# Point mutations in a minibinder against profilin

The target is profilin from Rhabditida.

Target sequence: MSGWNAYIDNLMSSSDGIKKAAIIGYPDASVWAHSEGAALFNVIEPELKKFASLFDNINAVPSTGADLEGIHYIVPRIDENLIFGKKDKSGFFAAKTKSVILIAIYEGENAVGSEVRSAVEKLAEYLTDSGY

Starting binder sequence: MSAGEVRRRKRELRRVLPEVRRMKARNRRRARAASAEGAEMEARLINVEELFEYLIEDPPFDEHSNEIVQRVFRGLAQ

A model of the two together, with the target as the first chain:
């Protein structure tokens, strides 16, 4: 797991708007890494298990939204392996590979969101190409 | 999507939003809100209300936005 902290660092440095990040296993929602210190991602295990299960039926997710860190996000956009959540001026992008889910929580307007989406999708592609 | 089509779809969504609010109010008035099933339905209706408010106000509204609205509202009818 210690090598996975480097990927958290990569996400956190990809955009000034990214405030927190986590990498969890799919489907078991085990926590492989998360941001710490001032950027602490608050792990809530039952919430993360439910979050991982959202990728099992992604078309239903906009109807229910998603919860992270005790915060409810609406889900106005999805893609095959991607969930975009929004709450006030904050949001998240989460992307699933075969083995993991990457989560980045950000603050900012739509341009920041686009930057965060690109960073998350780029890392997901790299991990997929690496066999994950 | 053309600008005219976007305006038409948002107008339709503005007409639908009061219906979601009525469903929420009705669900709260019934004793079902005190059950696990009623609490789950309330949470869904709160989420859908917030989602539709967001999609009305936040550009850009595109074909994906319209697909989300149609899928979500169809699911409430079930």

All structures and binding outcomes here are computed predictions, not experimental measurements.

1. If Leu51 is changed to Ala in the binder's second helix, binding to the target is likely to be far poorer. Leucine lies against target Pro62, Ile74 and Pro76, whereas alanine reaches only Pro76, and nearby binder Asn47 rearranges its contacts. A methyl group is probably too small to cover this nonpolar patch. The starting sequence remains the working design.

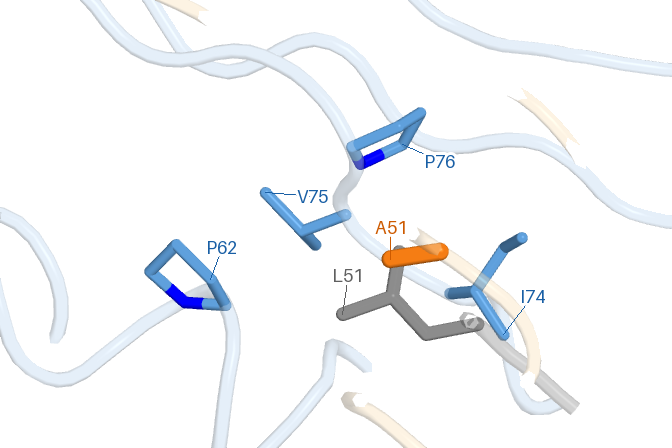
Leu51 to Ala, with the old side chain in gray, the new one in orange, and target Pro62, Ile74, Val75 and Pro76 in blue. Dashes in these pictures mark polar contacts in a single prediction; a bond that most other predictions lack is treated as absent in the text.

2. Against the working design, His64 to Glu in the binder's third helix likely ties on binding. Histidine touches target Arg77 and Ile78 and hydrogen-bonds to the Ile78 backbone. Glutamate gives up Ile78 but forms a salt bridge with Arg77, which also gains a hydrogen bond from binder Ser65. The new polar interactions may roughly repay those lost. His64 stays.

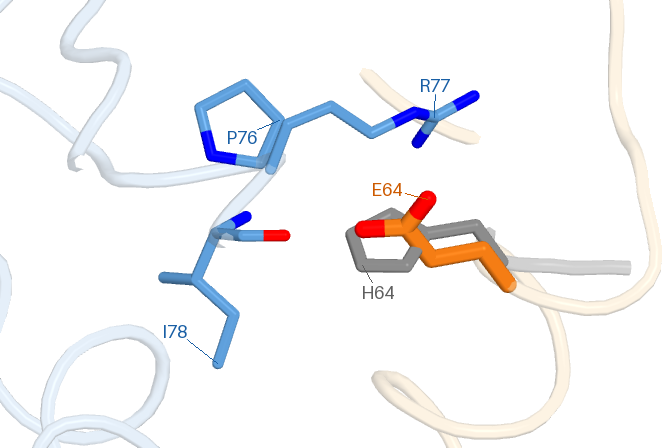
His64 to Glu, beside target Pro76, Arg77 and Ile78.

3. If Pro60 is changed to Asp in the loop between its second and third helices, the binder is predicted to bind the target better. Proline only grazes target Asn110 and has no polar side-chain group to offer it. Aspartate makes a hydrogen bond to that residue, which plausibly accounts for the gain, even though binder Glu50 eases away from target Ile74. This mutant becomes the working design.

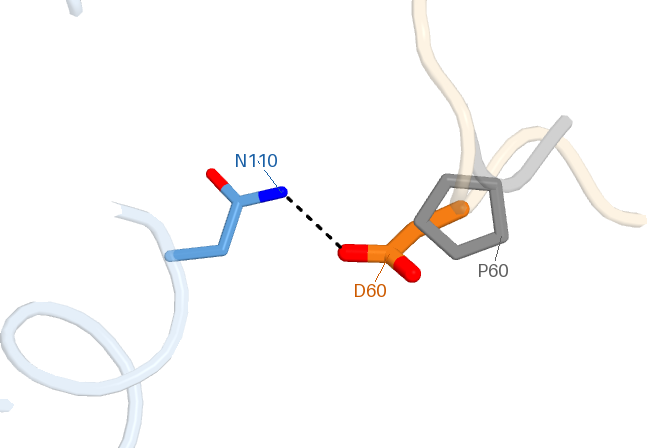
Pro60 to Asp, beside target Asn110.

4. The mutation Arg9 to Ala, in the binder's first helix, leaves predicted affinity about level. Neither residue makes lasting contact with the target, and the interface is unchanged. The long, positively charged side chain therefore seems to contribute little to binding. The working design keeps Arg9.

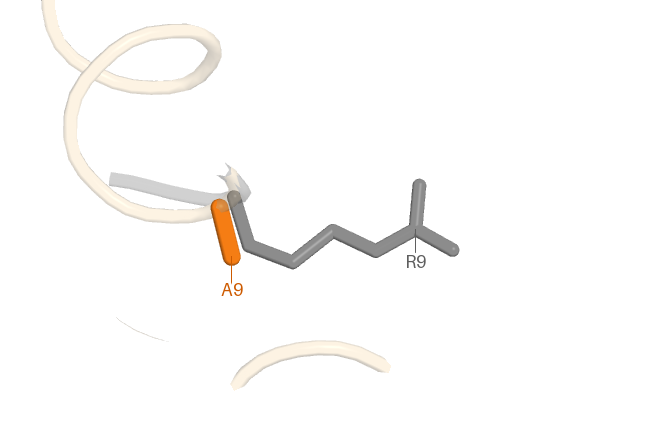
Arg9 to Ala, with no target residue near enough to draw.

5. If Ala34 is changed to Gly in the loop before the binder's second helix, binding is likely to be better. Neither residue has a steady contact with the target. Elsewhere, binder Ile68 gains contact with target Ile78, and binder Val72 loses contact with target Ser63. Glycine allows more backbone conformations and might let the helices settle differently, but the contacts do not establish a cause. Gly34 joins Asp60 in the working design.

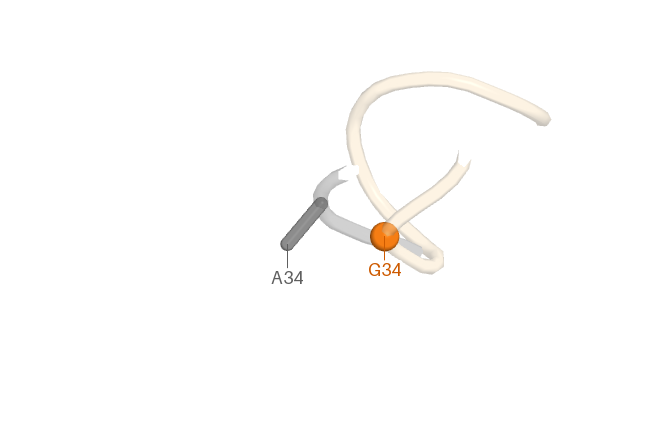
Ala34 to Gly, with no target residue within drawing range.

6. Compared with the working design, Arg71 to Asp in the binder's third helix likely comes out even on binding. Arginine rests against target Asn59, while the shorter aspartate has no consistent partner. Binder Ile68 also shifts from target Ile78 to Arg77. Since both the lost contact and the reversed charge are tolerated, position 71 appears to be peripheral. The mutation is not carried forward.

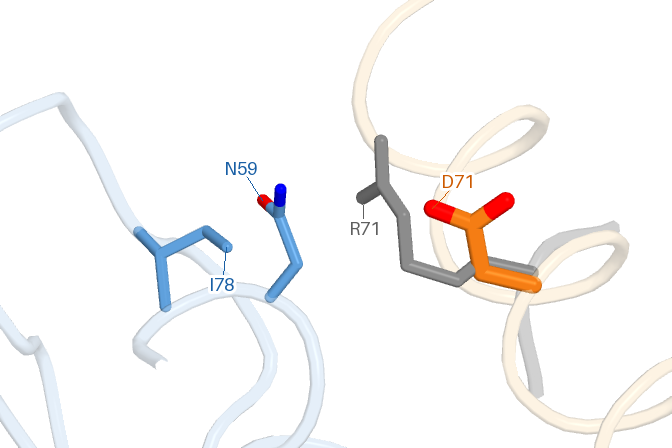
Arg71 to Asp, shown with target Asn59 and Ile78.

7. If Ile68 is changed to Met in its third helix, the binder is expected to bind about equally well. Isoleucine contacts target Pro62 and Ile78. Methionine keeps Pro62 and exchanges Ile78 for Pro76, while binder Val72 regains target Ser63. A flexible hydrophobic side chain can apparently cover this surface about as well as a branched one. Ile68 is retained.

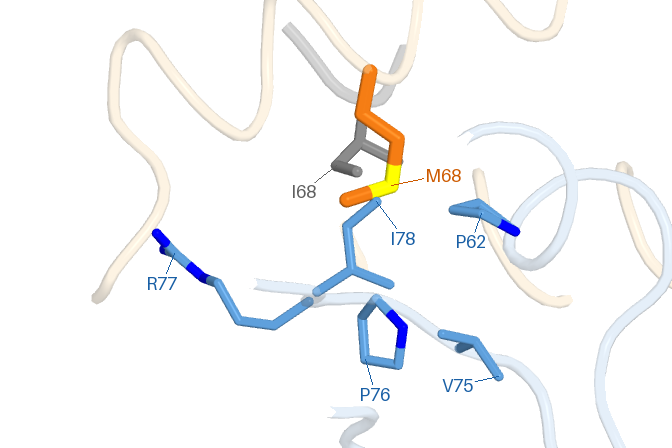
Ile68 to Met, among target Pro62, Pro76, Arg77 and Ile78.

8. The mutation Asn47 to Phe, in the binder's second helix, gives a large loss of predicted affinity. Asparagine hydrogen-bonds to the backbone of target Pro62 and Ser63 and to target His72. The phenyl ring spreads over target Ser63, Thr64, Gly65, His72 and Ile74 but cannot make those bonds. Other contacts shift too: binder Glu50 gains a salt bridge to target Lys87, while binder Asp60 loses its bond to target Asn110. Broader packing seems a poor substitute for well-placed hydrogen bonds, and Asn47 stays.

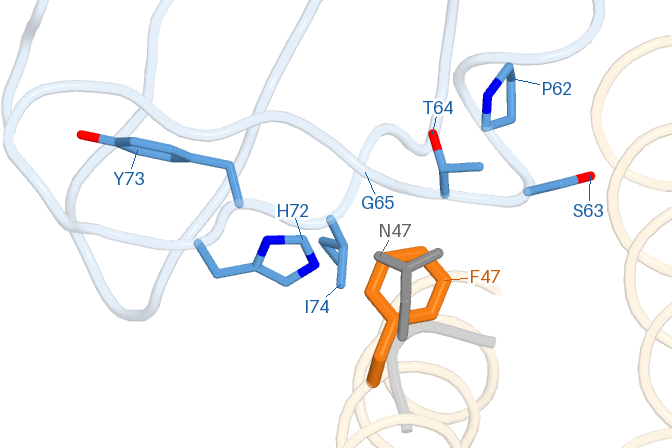
Asn47 to Phe, with target Pro62, Ser63, Thr64, Gly65, His72 and Ile74.

9. If Glu50 is changed to Gln in the binder's second helix, binding is likely to be comparable. In the working design, glutamate merely brushes target Ile74, and glutamine makes similarly faint contact with target His72 and Ile74. The mutation removes a charge while preserving size, which suggests that this charge matters little to the interface. The working design is unchanged.

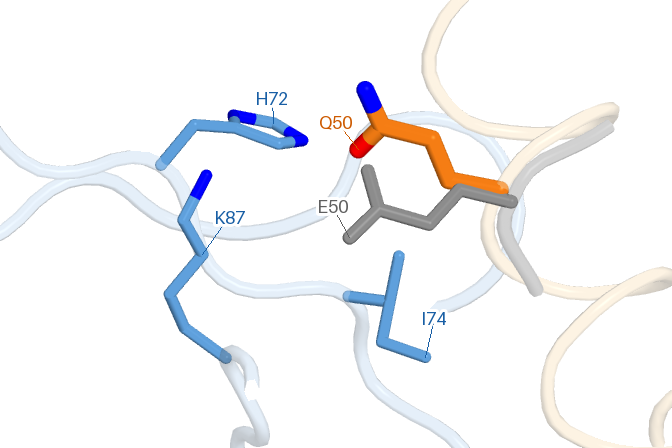
Glu50 to Gln, near target His72, Ile74 and Lys87.

10. Against the working design, Arg71 to Lys in the binder's third helix likely ties on binding. Lysine preserves the positive charge and the contact with target Asn59, and it also reaches target Ile78. Binder Ile68 adds contacts with target Pro76 and Arg77. These additions bring no clear predicted benefit, consistent with the tolerance this position shows for aspartate. Arg71 remains.

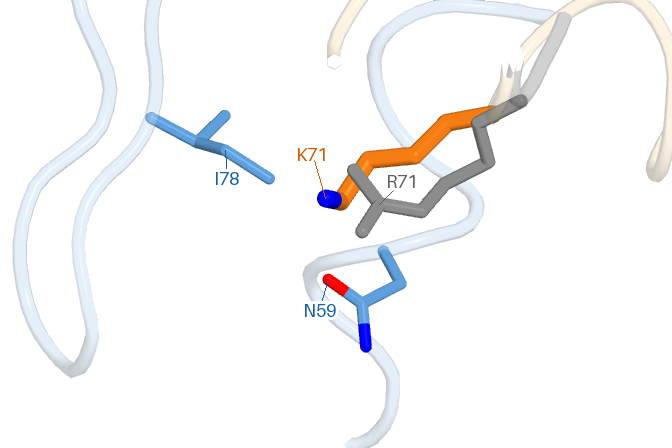
Arg71 to Lys, beside target Asn59 and Ile78.

11. If Val72 is changed to Leu in its third helix, the binder is predicted to bind about as well as before. Valine sits against target Pro62, whereas the longer leucine meets target Ser63 instead, and binder Ile68 moves from target Ile78 to Arg77. The extra carbon seems to relocate the packing without improving it, so Val72 is kept.

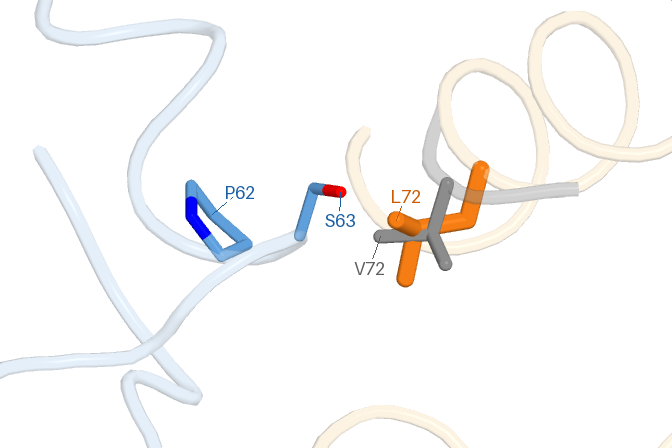
Val72 to Leu, next to target Pro62 and Ser63.

12. The mutation His64 to Tyr, in the binder's third helix, yields about the same predicted affinity. Like histidine, tyrosine lies against target Arg77 and hydrogen-bonds to the backbone of target Ile78. Packing against Ile78 is lost at binder positions 64 and 68, and binder Leu51 parts from target Pro62. Taken with the glutamate mutant, this suggests that several side chains serve here if they touch Arg77 and make a polar interaction. His64 stays.

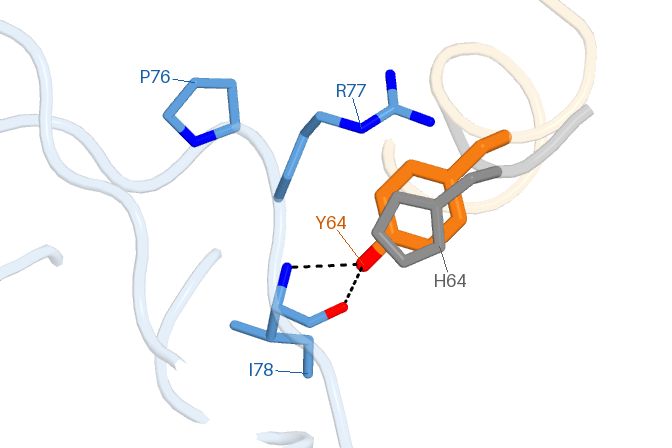
His64 to Tyr, alongside target Pro76, Arg77 and Ile78.

13. If Ile68 is changed to Gln in the binder's third helix, binding is likely to be poorer. The side chain leaves target Pro62 and Ile78 for Pro76 and Arg77, and binder Leu51 also loses Pro62. Methionine, which is similar in length to glutamine, holds on to Pro62 and is tolerated. The probable difficulty is thus a polar amide on a surface that prefers nonpolar cover. The working design keeps Ile68.

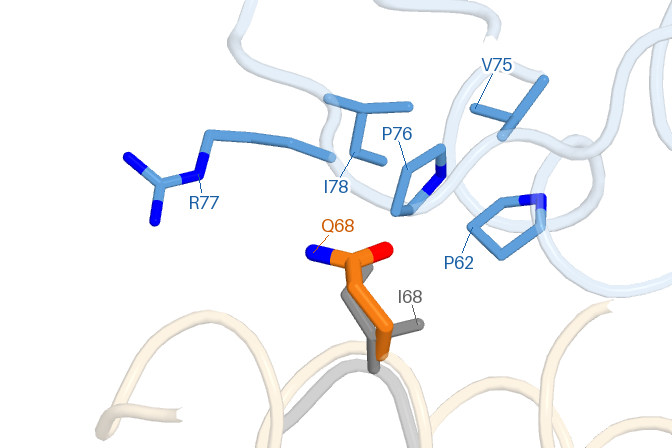
Ile68 to Gln, among target Pro62, Pro76, Arg77 and Ile78.

14. Against the working design, Asp62 to Phe in the loop before the binder's third helix likely loses heavily on binding. Aspartate forms a salt bridge with target Arg77. Phenylalanine has no charge with which to replace it and finds no stable contact of its own, while binder Ile68 loses target Ile78. The charge pair probably anchors this loop, although the ring's bulk may add to the penalty. Asp62 is retained.

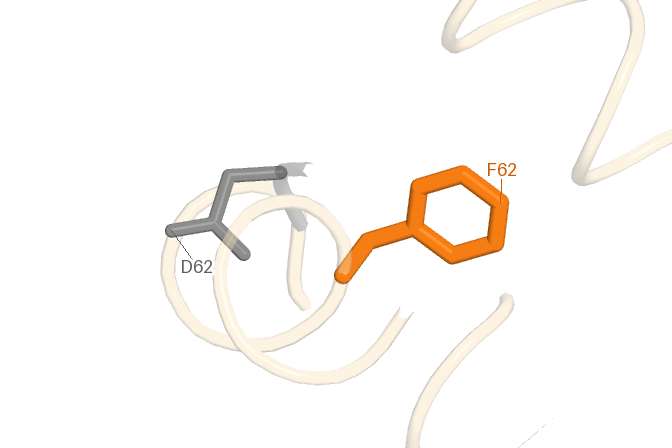
Asp62 to Phe, with the old binder superimposed on the new pose and no target residue close enough to draw.

15. If Leu51 is changed to Ile in its second helix, the binder is expected to bind worse. Isoleucine keeps target Ile74 and Pro76 but misses Pro62, and binder Ile68 shifts from target Ile78 to Pro76. Leucine and isoleucine are isomers, so the position of the branch appears to matter. The Pro62 contact alone may not explain the result, since the His64 to Tyr mutant loses it without clear cost. Isoleucine still covers more of the patch than alanine does, in keeping with its smaller penalty. Leu51 stays.

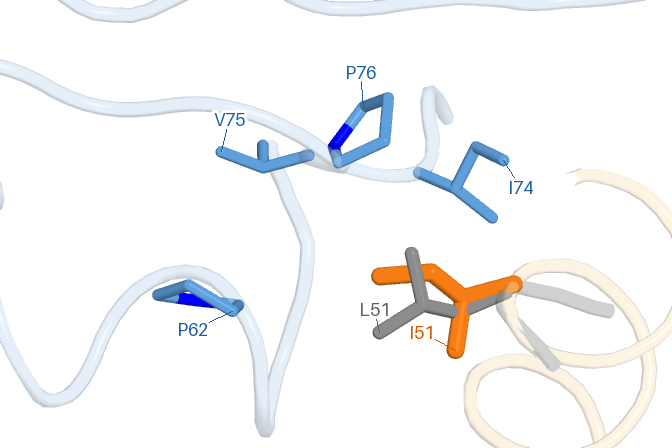
Leu51 to Ile, facing target Pro62, Ile74, Val75 and Pro76.

16. The mutation Pro59 to Ile, in the loop after the binder's second helix, leaves predicted affinity essentially unchanged. Both residues only skim target Asn110, and neither side chain can hydrogen-bond to it as neighbouring binder Asp60 does. Proline's backbone rigidity seems unnecessary here, but isoleucine offers no evident advantage. The mutation is set aside.

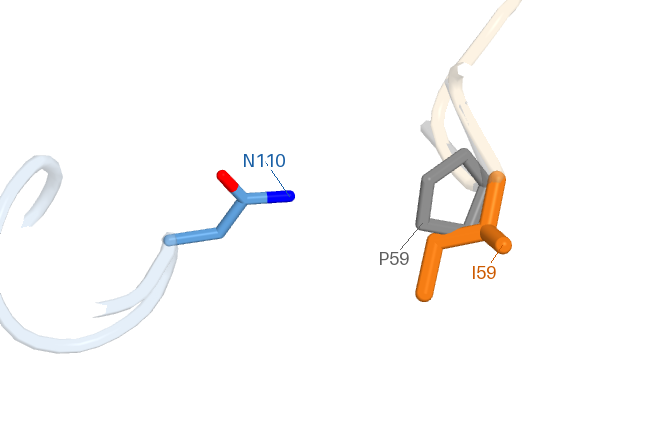
Pro59 to Ile, near target Asn110.

17. If Ile46 is changed to Asp in the binder's second helix, binding is likely to be similar. Neither residue engages the target steadily, and the only new contact is between binder Val72 and target Ser63. Successive helical residues point about 100 degrees apart, which may explain how position 46 accepts so large a chemical change right beside binder Asn47. Ile46 remains in the working design.

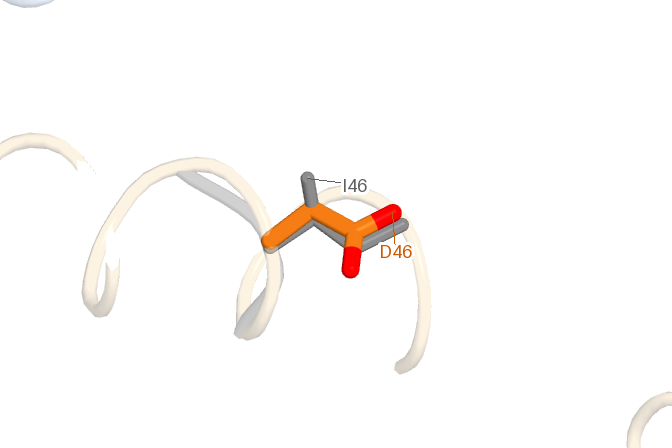
Ile46 to Asp, with no target residue near enough to show.

18. The mutation Asn47 to Ile, in the binder's second helix, brings a loss of predicted affinity. Isoleucine preserves the packing against target Thr64 and His72, but the hydrogen bonds to His72 and to the backbone of target Pro62 and Ser63 disappear. No other contacts change, so this mutant points to the value of those bonds more directly than the phenylalanine mutant does. Asn47 is kept.

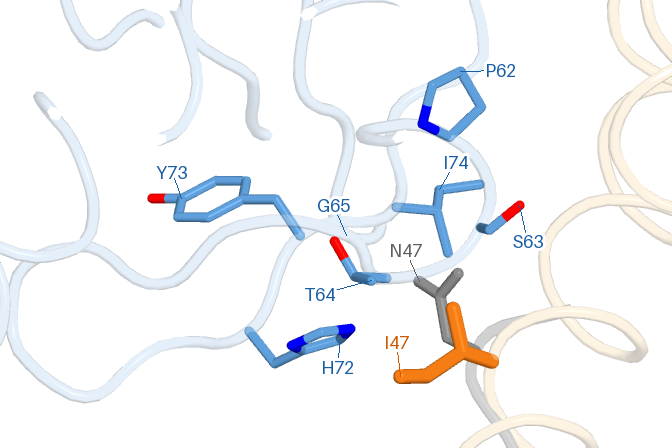
Asn47 to Ile, with target Pro62, Ser63, Thr64, Gly65, His72 and Ile74.

The best design of the series carries Pro60 to Asp and Ala34 to Gly. It is predicted to bind far better than the starting design, and its interface is modelled with confidence.

Final binder sequence: MSAGEVRRRKRELRRVLPEVRRMKARNRRRARAGSAEGAEMEARLINVEELFEYLIEDPDFDEHSNEIVQRVFRGLAQ

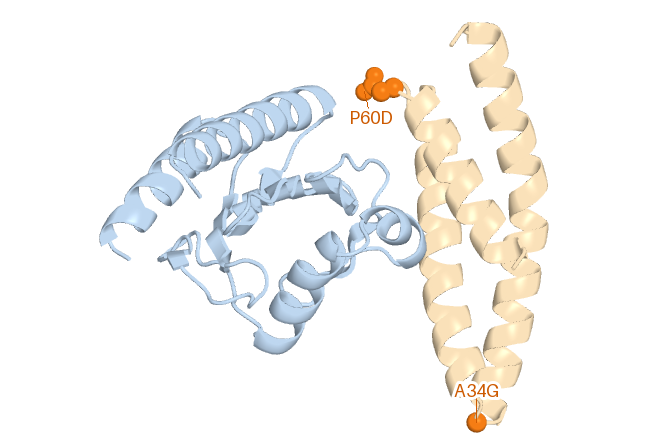
The whole final complex, with the target in pale blue, the binder in pale orange, and the mutations Ala34 to Gly and Pro60 to Asp as orange spheres.

The predictions favor a binder that combines a closely fitted nonpolar center with specific polar interactions around it. At the center, binder position 51 does best with leucine over target Pro62, Ile74 and Pro76, and position 68 calls for a hydrophobic side chain, either isoleucine or methionine, against target Pro62. Binder Tyr54 also covers target Ile74, Pro76 and Lys86, although no mutant tests its contribution.

Around this center, the favored binder residues are Asn47 for hydrogen bonds to the target backbone and His72, Asp62 for the salt bridge to target Arg77, and Asp60 for the hydrogen bond to target Asn110. Binder position 64 accepts histidine, tyrosine or glutamate, each making a polar interaction with target Arg77 or Ile78. Away from the interface, glycine is preferred to alanine at binder position 34, for reasons that remain uncertain.

Binder positions 9, 46, 50, 59, 71 and 72 tolerate the substitutions tried, with little change in predicted binding. The changes the predictions advise against are shrinking Leu51 or moving its branch, placing a polar amide at position 68, and replacing Asn47 or Asp62 with a hydrophobic residue, even one that touches more of the target.